# Mutating a minibinder against an acylphosphatase

The target is acylphosphatase from Candidatus Methanollivieraceae.

Target sequence: MRLKAMISGRVHDIGYRVFLTNIALEFGTDRFNVFNTFMEGKESVVCLIDAEEEILNALKERINTQIPDGVIIEEIKYADYKNTVPPIERCMQVLKNRRFLACENVPQQNVSFCVHQIRDLIAFSRHEIKDFVAYANL

Starting minibinder: MSIEERFLRLQGLFDKALSSLESMDPDAIDPADLAVVRSQFDIFEDASMKFIEKGKLDPDEVNGQIDDLERRLERLERALN

The predicted pose of the binder on its target:
Amino acid sequence: MRLKAMISGRVHDIGYRVFLTNIALEFGTDRFNVFNTFMEGKESVVCLIDAEEEILNALKERINTQIPDGVIIEEIKYADYKNTVPPIERCMQVLKNRRFLACENVPQQNVSFCVHQIRDLIAFSRHEIKDFVAYANL
Amino acid sequence: MSIEERFLRLQGLFDKALSSLESMDPDAIDPADLAVVRSQFDIFEDASMKFIEKGKLDPDEVNGQIDDLERRLERLERALN
């Protein structure tokens, strides 16, 4: 059975995707994805899971009962998911390959620093696109 | 806004940040690297649309990835001004 969980609130940039992925690993699920998005203008985290009903119910309970410090959940929506859920290794690789983080204090008009940031963005784009293409072969 | 329009906007943000950098240092980035990145944006769009149509990719995930890249590019553009 396939489930899409849509979790809105203060959920970005605080380790929530890693937290949810660790729960999926604890359940031994092999078809799982998690990503940031915006839904109706709200910060949202989406989980996709393909598992037995018992595992899906356990995941729903964990999402509602185990909320990490700093996370604020305003709304959770569940839907049956129609599309393929990728192997959990894909989202684990995406989360590990975050090399270009938000720069809090980019120095004003520092050309050398901005060149470095652009080259990191180029490298990030190559890895992300490569992972998309590789998924089609699985 | 359609995903196609979002990809066009994303490429525009990249070109804007790049123009700002080239104005400050014309030799900062190898043109061959830039051509590769522009090609990668095209591949990203084509693959995203293909996999969405085939039910292998969630449109919300693609929109989320575009959001992340837009924020990174906007931050770089602000730093260059």

All structures and changes in binding described here are computational predictions, unconfirmed by measurement.

## Gly55Ala

Problem: What happens when Gly55, in a binder loop, becomes alanine?

Solution: The mutation is predicted to be damaging, so the starting design remains the parent. Glycine's backbone hydrogen-bonds to that of target Thr84, whereas alanine only grazes target Ala136, and the binder shifts. The loop may need glycine's conformational freedom to make that bond.

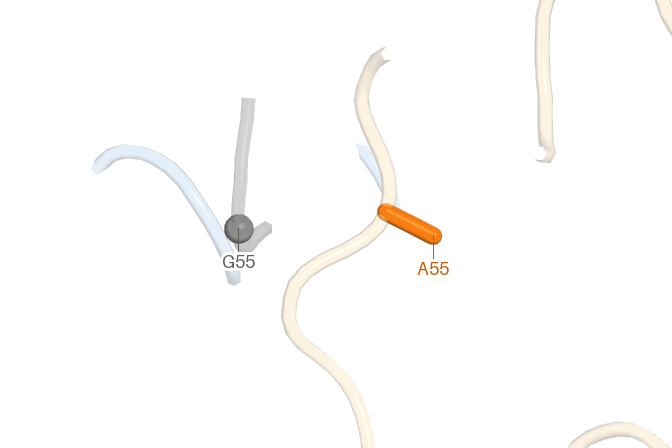
Gly55Ala, with no target residue near enough to draw; close-ups show old side chains in gray, new ones in orange and target residues in blue. These views use one predicted model apiece and draw its polar contacts as dashes; some don't hold up in repeat predictions, and the text doesn't count them.

## Asp58Glu

Problem: How does lengthening the binder's loop residue Asp58 to glutamate affect the design?

Solution: Severe damage is predicted, and the parent stays. Aspartate forms a salt bridge with target Lys4 and rests against Phe35 and Tyr81; with glutamate, no reliable binding arrangement emerges. Since the charge is unchanged, side-chain length probably matters.

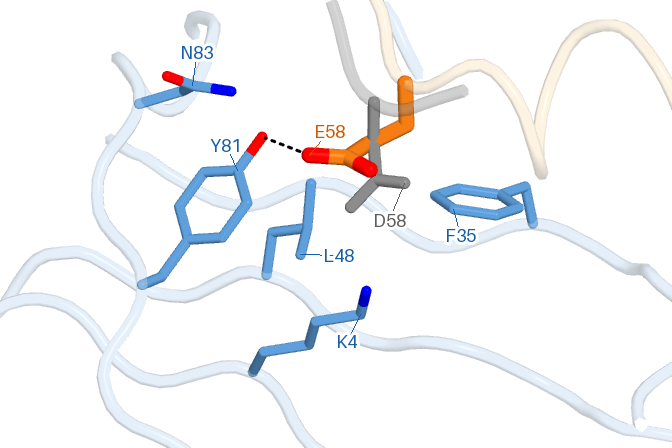
Asp58Glu with target Lys4, Phe35, Leu48, Tyr81 and Asn83.

## Phe44Val

Problem: What follows from shrinking Phe44, in binder helix 2, to valine?

Solution: This is predicted to be tolerated, but brings no gain and is not kept. Phenylalanine lies against target Ile129 and Phe132, while valine reaches only Ile129. The ring's extra reach seems dispensable.

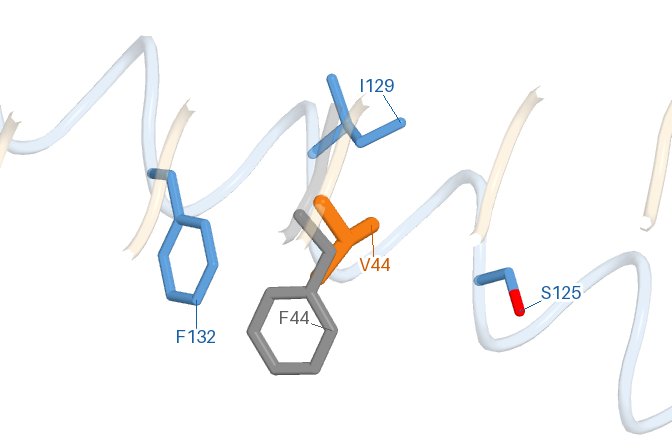
Phe44Val with target Ser125, Ile129 and Phe132.

## Asp25Tyr

Problem: How does tyrosine fare in place of Asp25, in a binder loop?

Solution: It is predicted to be damaging and is dropped. Aspartate touches target Val111, but tyrosine meets Ile129 and Phe132, far along the target's helix. That suggests a differently seated binder, whose new hydrophobic contacts do not make up for the change.

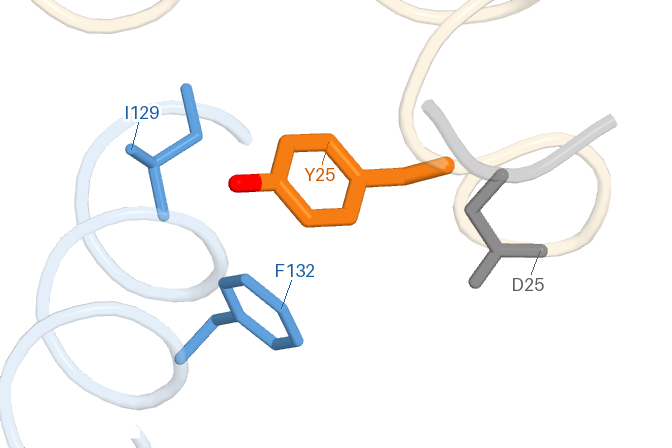
Asp25Tyr with target Ile129 and Phe132.

## Leu73Glu

Problem: What does glutamate do at Leu73, in binder helix 3?

Solution: The prediction is damaging, leaving the parent unchanged. Leucine nestles against target Leu121; glutamate hardly reaches it, and the binder moves. A carboxylate is probably a poor partner for this hydrophobic surface.

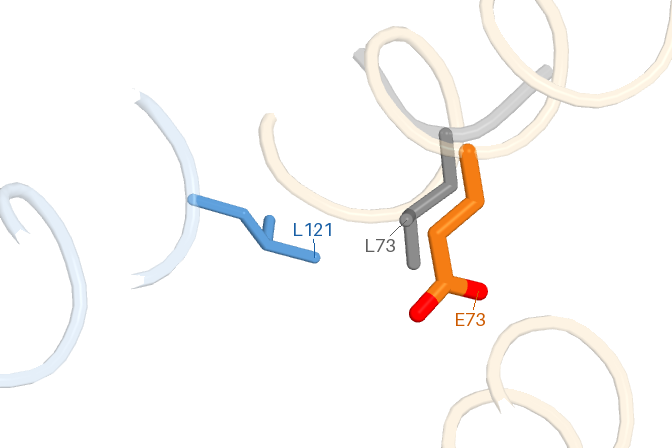
Leu73Glu with target Leu121.

## Glu61Thr

Problem: What is the effect of replacing Glu61, in binder helix 3, with threonine?

Solution: The mutation is predicted to be severely damaging and is discarded. Glutamate hydrogen-bonds to target Asn33, lies against Phe35 and forms a salt bridge with Arg90. With threonine, the binder cannot be placed reliably. A short, neutral side chain presumably cannot replace those interactions.

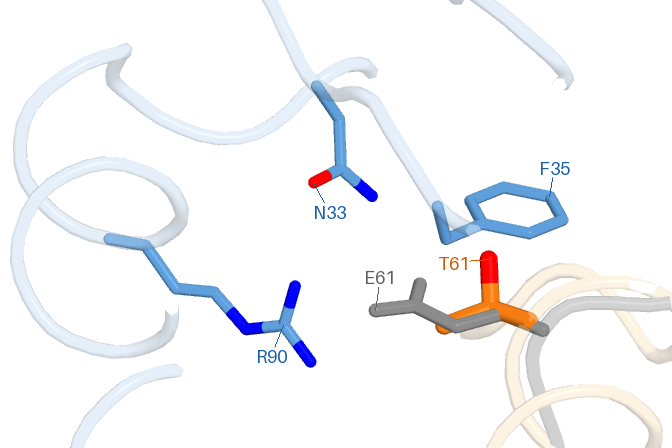
Glu61Thr with target Asn33, Phe35 and Arg90.

## Glu61Ala

Problem: How does alanine fare at the same binder position?

Solution: It too is predicted to be severely damaging, so Glu61 stays. The modelled complex is again uncertain. Alanine favors helices, so threonine's weak helix preference is unlikely to be the whole explanation; neither can supply a charge for target Arg90.

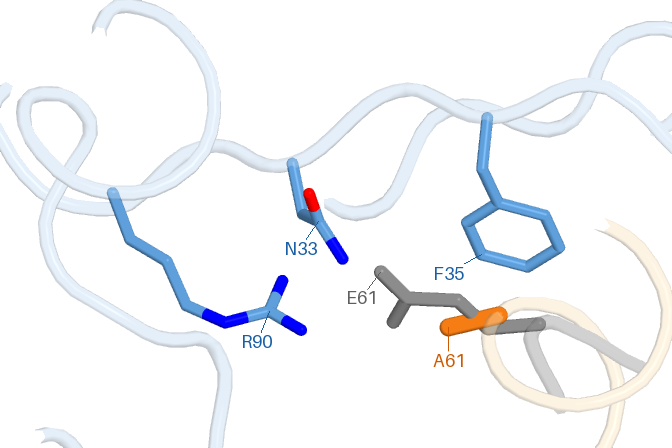
Glu61Ala with target Asn33, Phe35 and Arg90.

## Glu61Leu

Problem: What about leucine in place of the binder's Glu61?

Solution: Severe damage is again predicted, and the parent stands. Leucine could in principle cover target Phe35, yet no dependable complex results. All three replacements lack the carboxylate, which points to the bonds with target Asn33 and Arg90 as the requirement.

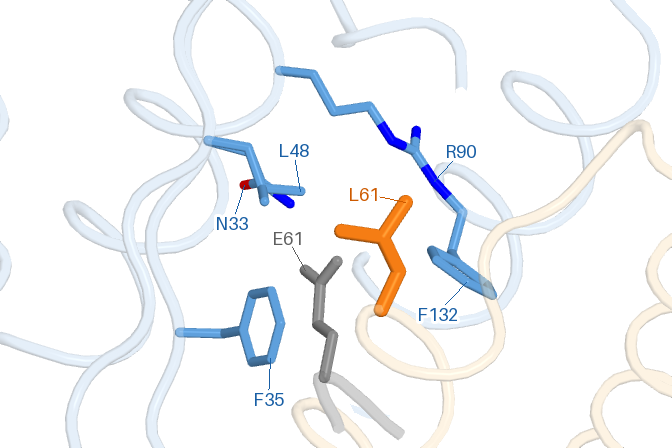
Glu61Leu with target Asn33, Phe35, Leu48, Arg90 and Phe132.

## Leu76Val

Problem: What happens when Leu76, in binder helix 3, becomes valine?

Solution: This design is set aside because the mutation is predicted to be damaging. Both residues contact target Gln117 and Ile118, and the binder shifts and gains contacts elsewhere, so the contacts do not explain the result. Valine's shorter reach or lower helix propensity may contribute.

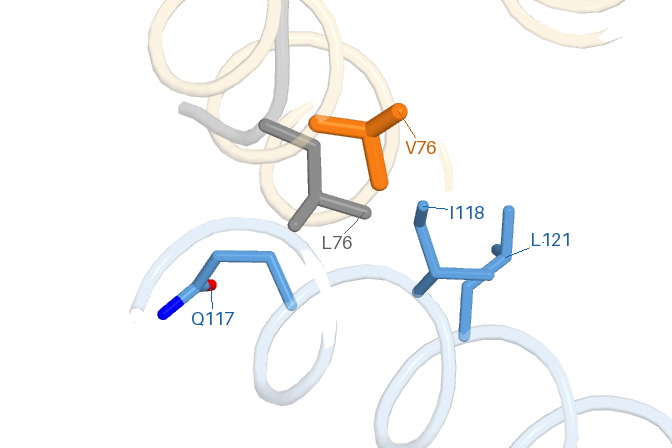
Leu76Val with target Gln117, Ile118 and Leu121.

## Phe51Tyr

Problem: How does adding a hydroxyl to Phe51, in binder helix 2, affect the design?

Solution: Tyrosine is predicted to be damaging and is not adopted. It keeps phenylalanine's contact with target Ala136, and also touches and hydrogen-bonds to Asn137. These contacts leave the decline unexplained: an added hydrogen bond does not guarantee a better design.

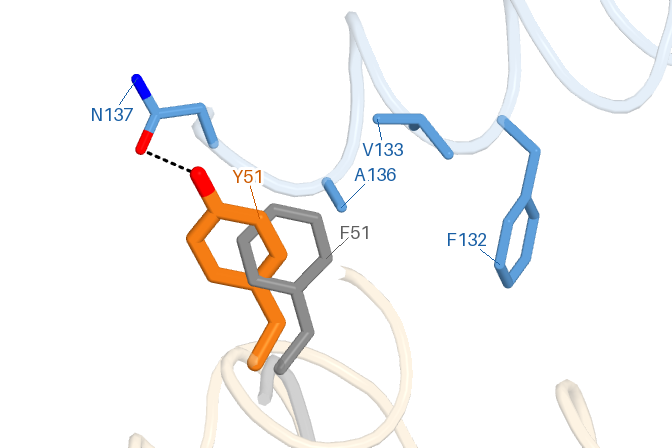
Phe51Tyr with target Phe132, Val133, Ala136 and Asn137.

## Leu73Gln

Problem: What does glutamine do at Leu73, in binder helix 3?

Solution: The mutation is predicted to be damaging, and leucine stays. The contact with target Leu121 disappears, with no consistent replacement. Because neutral glutamine and charged glutamate both fall short, lost hydrophobic packing is a likelier cause than charge alone.

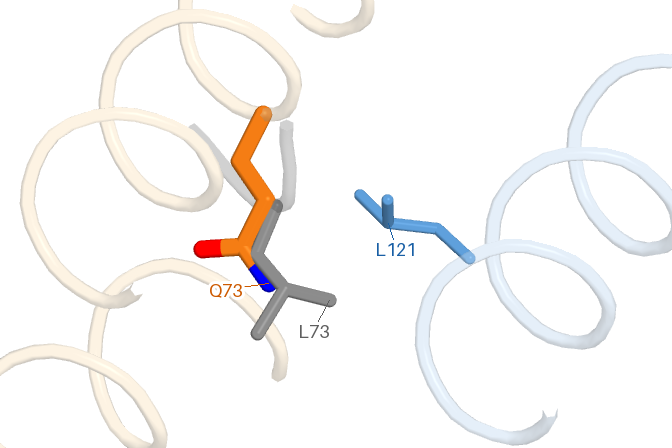
Leu73Gln with target Leu121.

## Asp60Glu

Problem: What follows from lengthening Asp60, in binder helix 3, to glutamate?

Solution: The change is predicted to be severely damaging and is rejected. Aspartate pairs with target Lys4, touches Phe35 and shares a backbone hydrogen bond with Thr37. Glutamate leaves the binder's placement uncertain. As at position 58, the site seems to need the shorter acid.

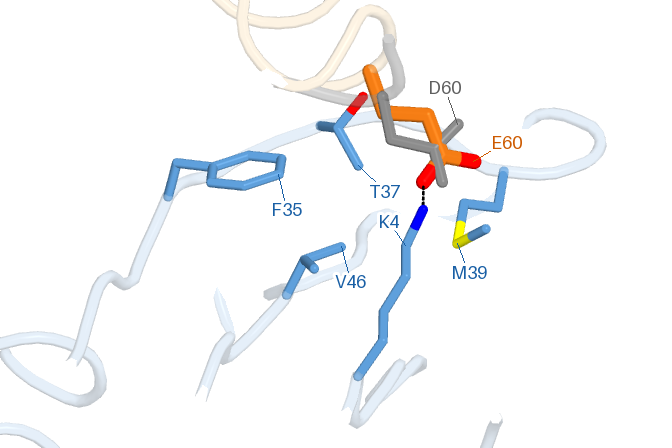
Asp60Glu with target Lys4, Phe35, Thr37, Met39 and Val46.

## Met24Phe

Problem: How does phenylalanine fare at Met24, in binder helix 1?

Solution: It is predicted to be tolerated, without displacing the parent. Methionine contacts target Gln109 and Val111; phenylalanine retains only Val111. The binder shifts and its Leu69 meets target Leu121, which may offset the loss.

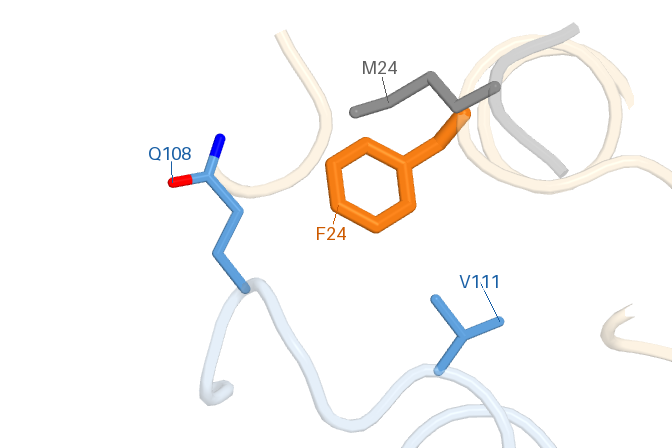
Met24Phe with target Gln108 and Val111.

## Arg72Phe

Problem: What is the effect of replacing Arg72, in binder helix 3, with phenylalanine?

Solution: The mutation is predicted to be advantageous, and this design becomes the parent. Arginine sits near the like-charged target Arg98, whereas phenylalanine settles against target Phe100, Leu101, Gln117 and Leu121. Relieving repulsion and covering a largely hydrophobic patch probably both help. Binder Phe14, Asp33 and Gln40 also gain contacts.

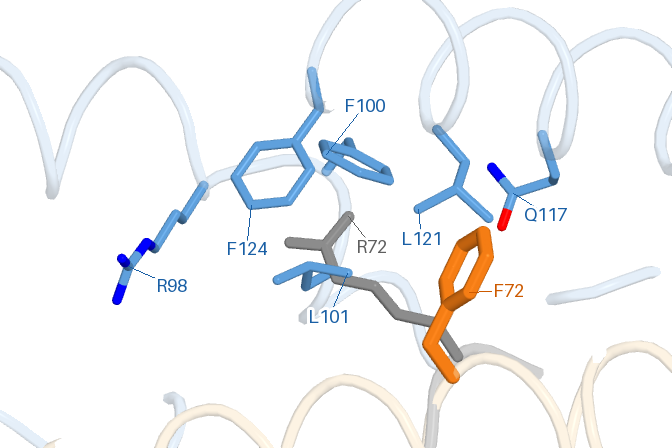
Arg72Phe with target Arg98, Phe100, Leu101, Gln117, Leu121 and Phe124.

## Val36Ala

Problem: With Phe72 in place, what happens when Val36, in binder helix 2, becomes alanine?

Solution: Alanine is predicted to be damaging, so the Arg72Phe parent stays. Valine leans on target Ser125 and Arg126, but alanine makes no lasting contact. Binder Asp33, Ala47 and Leu69 lose contacts too, suggesting that valine's bulk helps seat the binder.

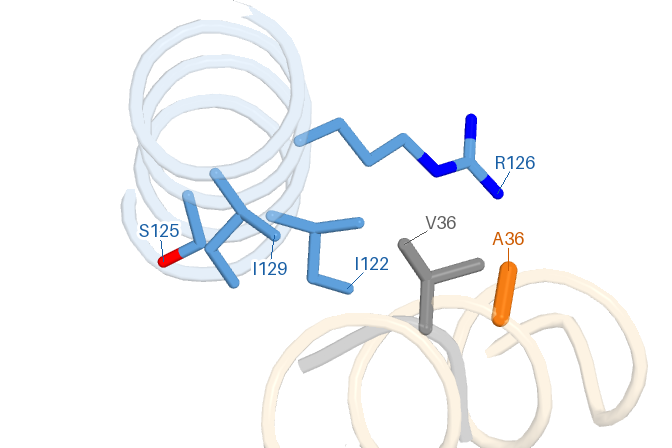
Val36Ala with target Ile122, Ser125, Arg126 and Ile129.

## Gln40His

Problem: On the same parent, what does histidine do at Gln40, in binder helix 2?

Solution: It is predicted to be highly advantageous and is carried forward. Glutamine touches target Ser125 and Ile129. Histidine keeps these contacts, extends to Phe124 and Glu128, and hydrogen-bonds to Ser125. A ring that can both pack and hydrogen-bond seems well matched to this partly polar surface.

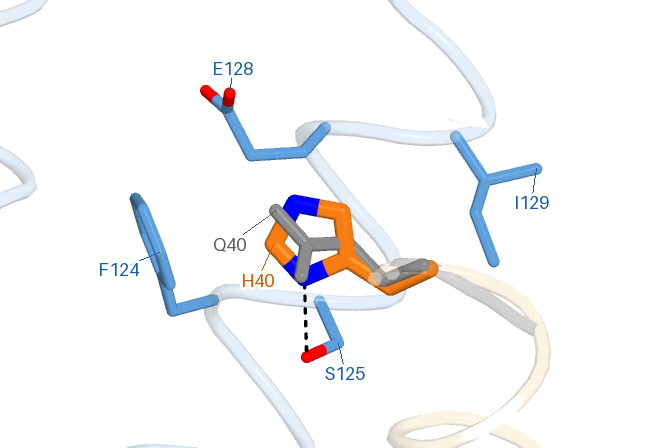
Gln40His with target Phe124, Ser125, Glu128 and Ile129.

## The resulting design

The best design combines Arg72Phe and Gln40His. It is predicted to be far better than the start, and its interface is modelled with confidence.

Final sequence: MSIEERFLRLQGLFDKALSSLESMDPDAIDPADLAVVRSHFDIFEDASMKFIEKGKLDPDEVNGQIDDLERFLERLERALN

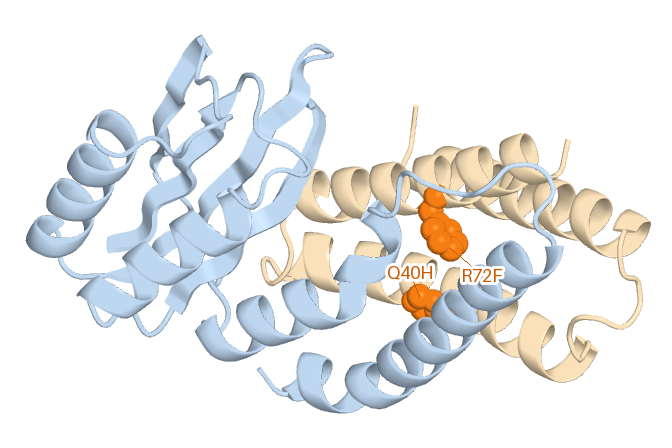
The final complex, with the target pale blue, the binder pale orange and the Arg72Phe and Gln40His side chains as orange spheres.

## What this target wants from a binder

The predictions favor a precisely fitted acidic cluster on the binder: Asp58 and Asp60 facing target Lys4, and Glu61 facing Asn33 and Arg90, all resting on Phe35. Lengthening either aspartate or removing the glutamate's carboxylate gives the largest predicted losses. The nearby binder loop does better with glycine than alanine at 55.

Along the target's helices, the predictions favor phenylalanine at binder position 72, against the patch around target Phe100, Leu101 and Leu121, and histidine at 40, beside target Ser125. They also favor keeping the binder's hydrophobic Val36, Phe51, Leu73 and Leu76, along with Asp25. Positions 24 and 44 accept the hydrophobic alternatives tried.

They weigh against a positive charge at binder position 72 near target Arg98, polar residues at 73, smaller side chains at 36 and 76, and tyrosine at 25 or 51.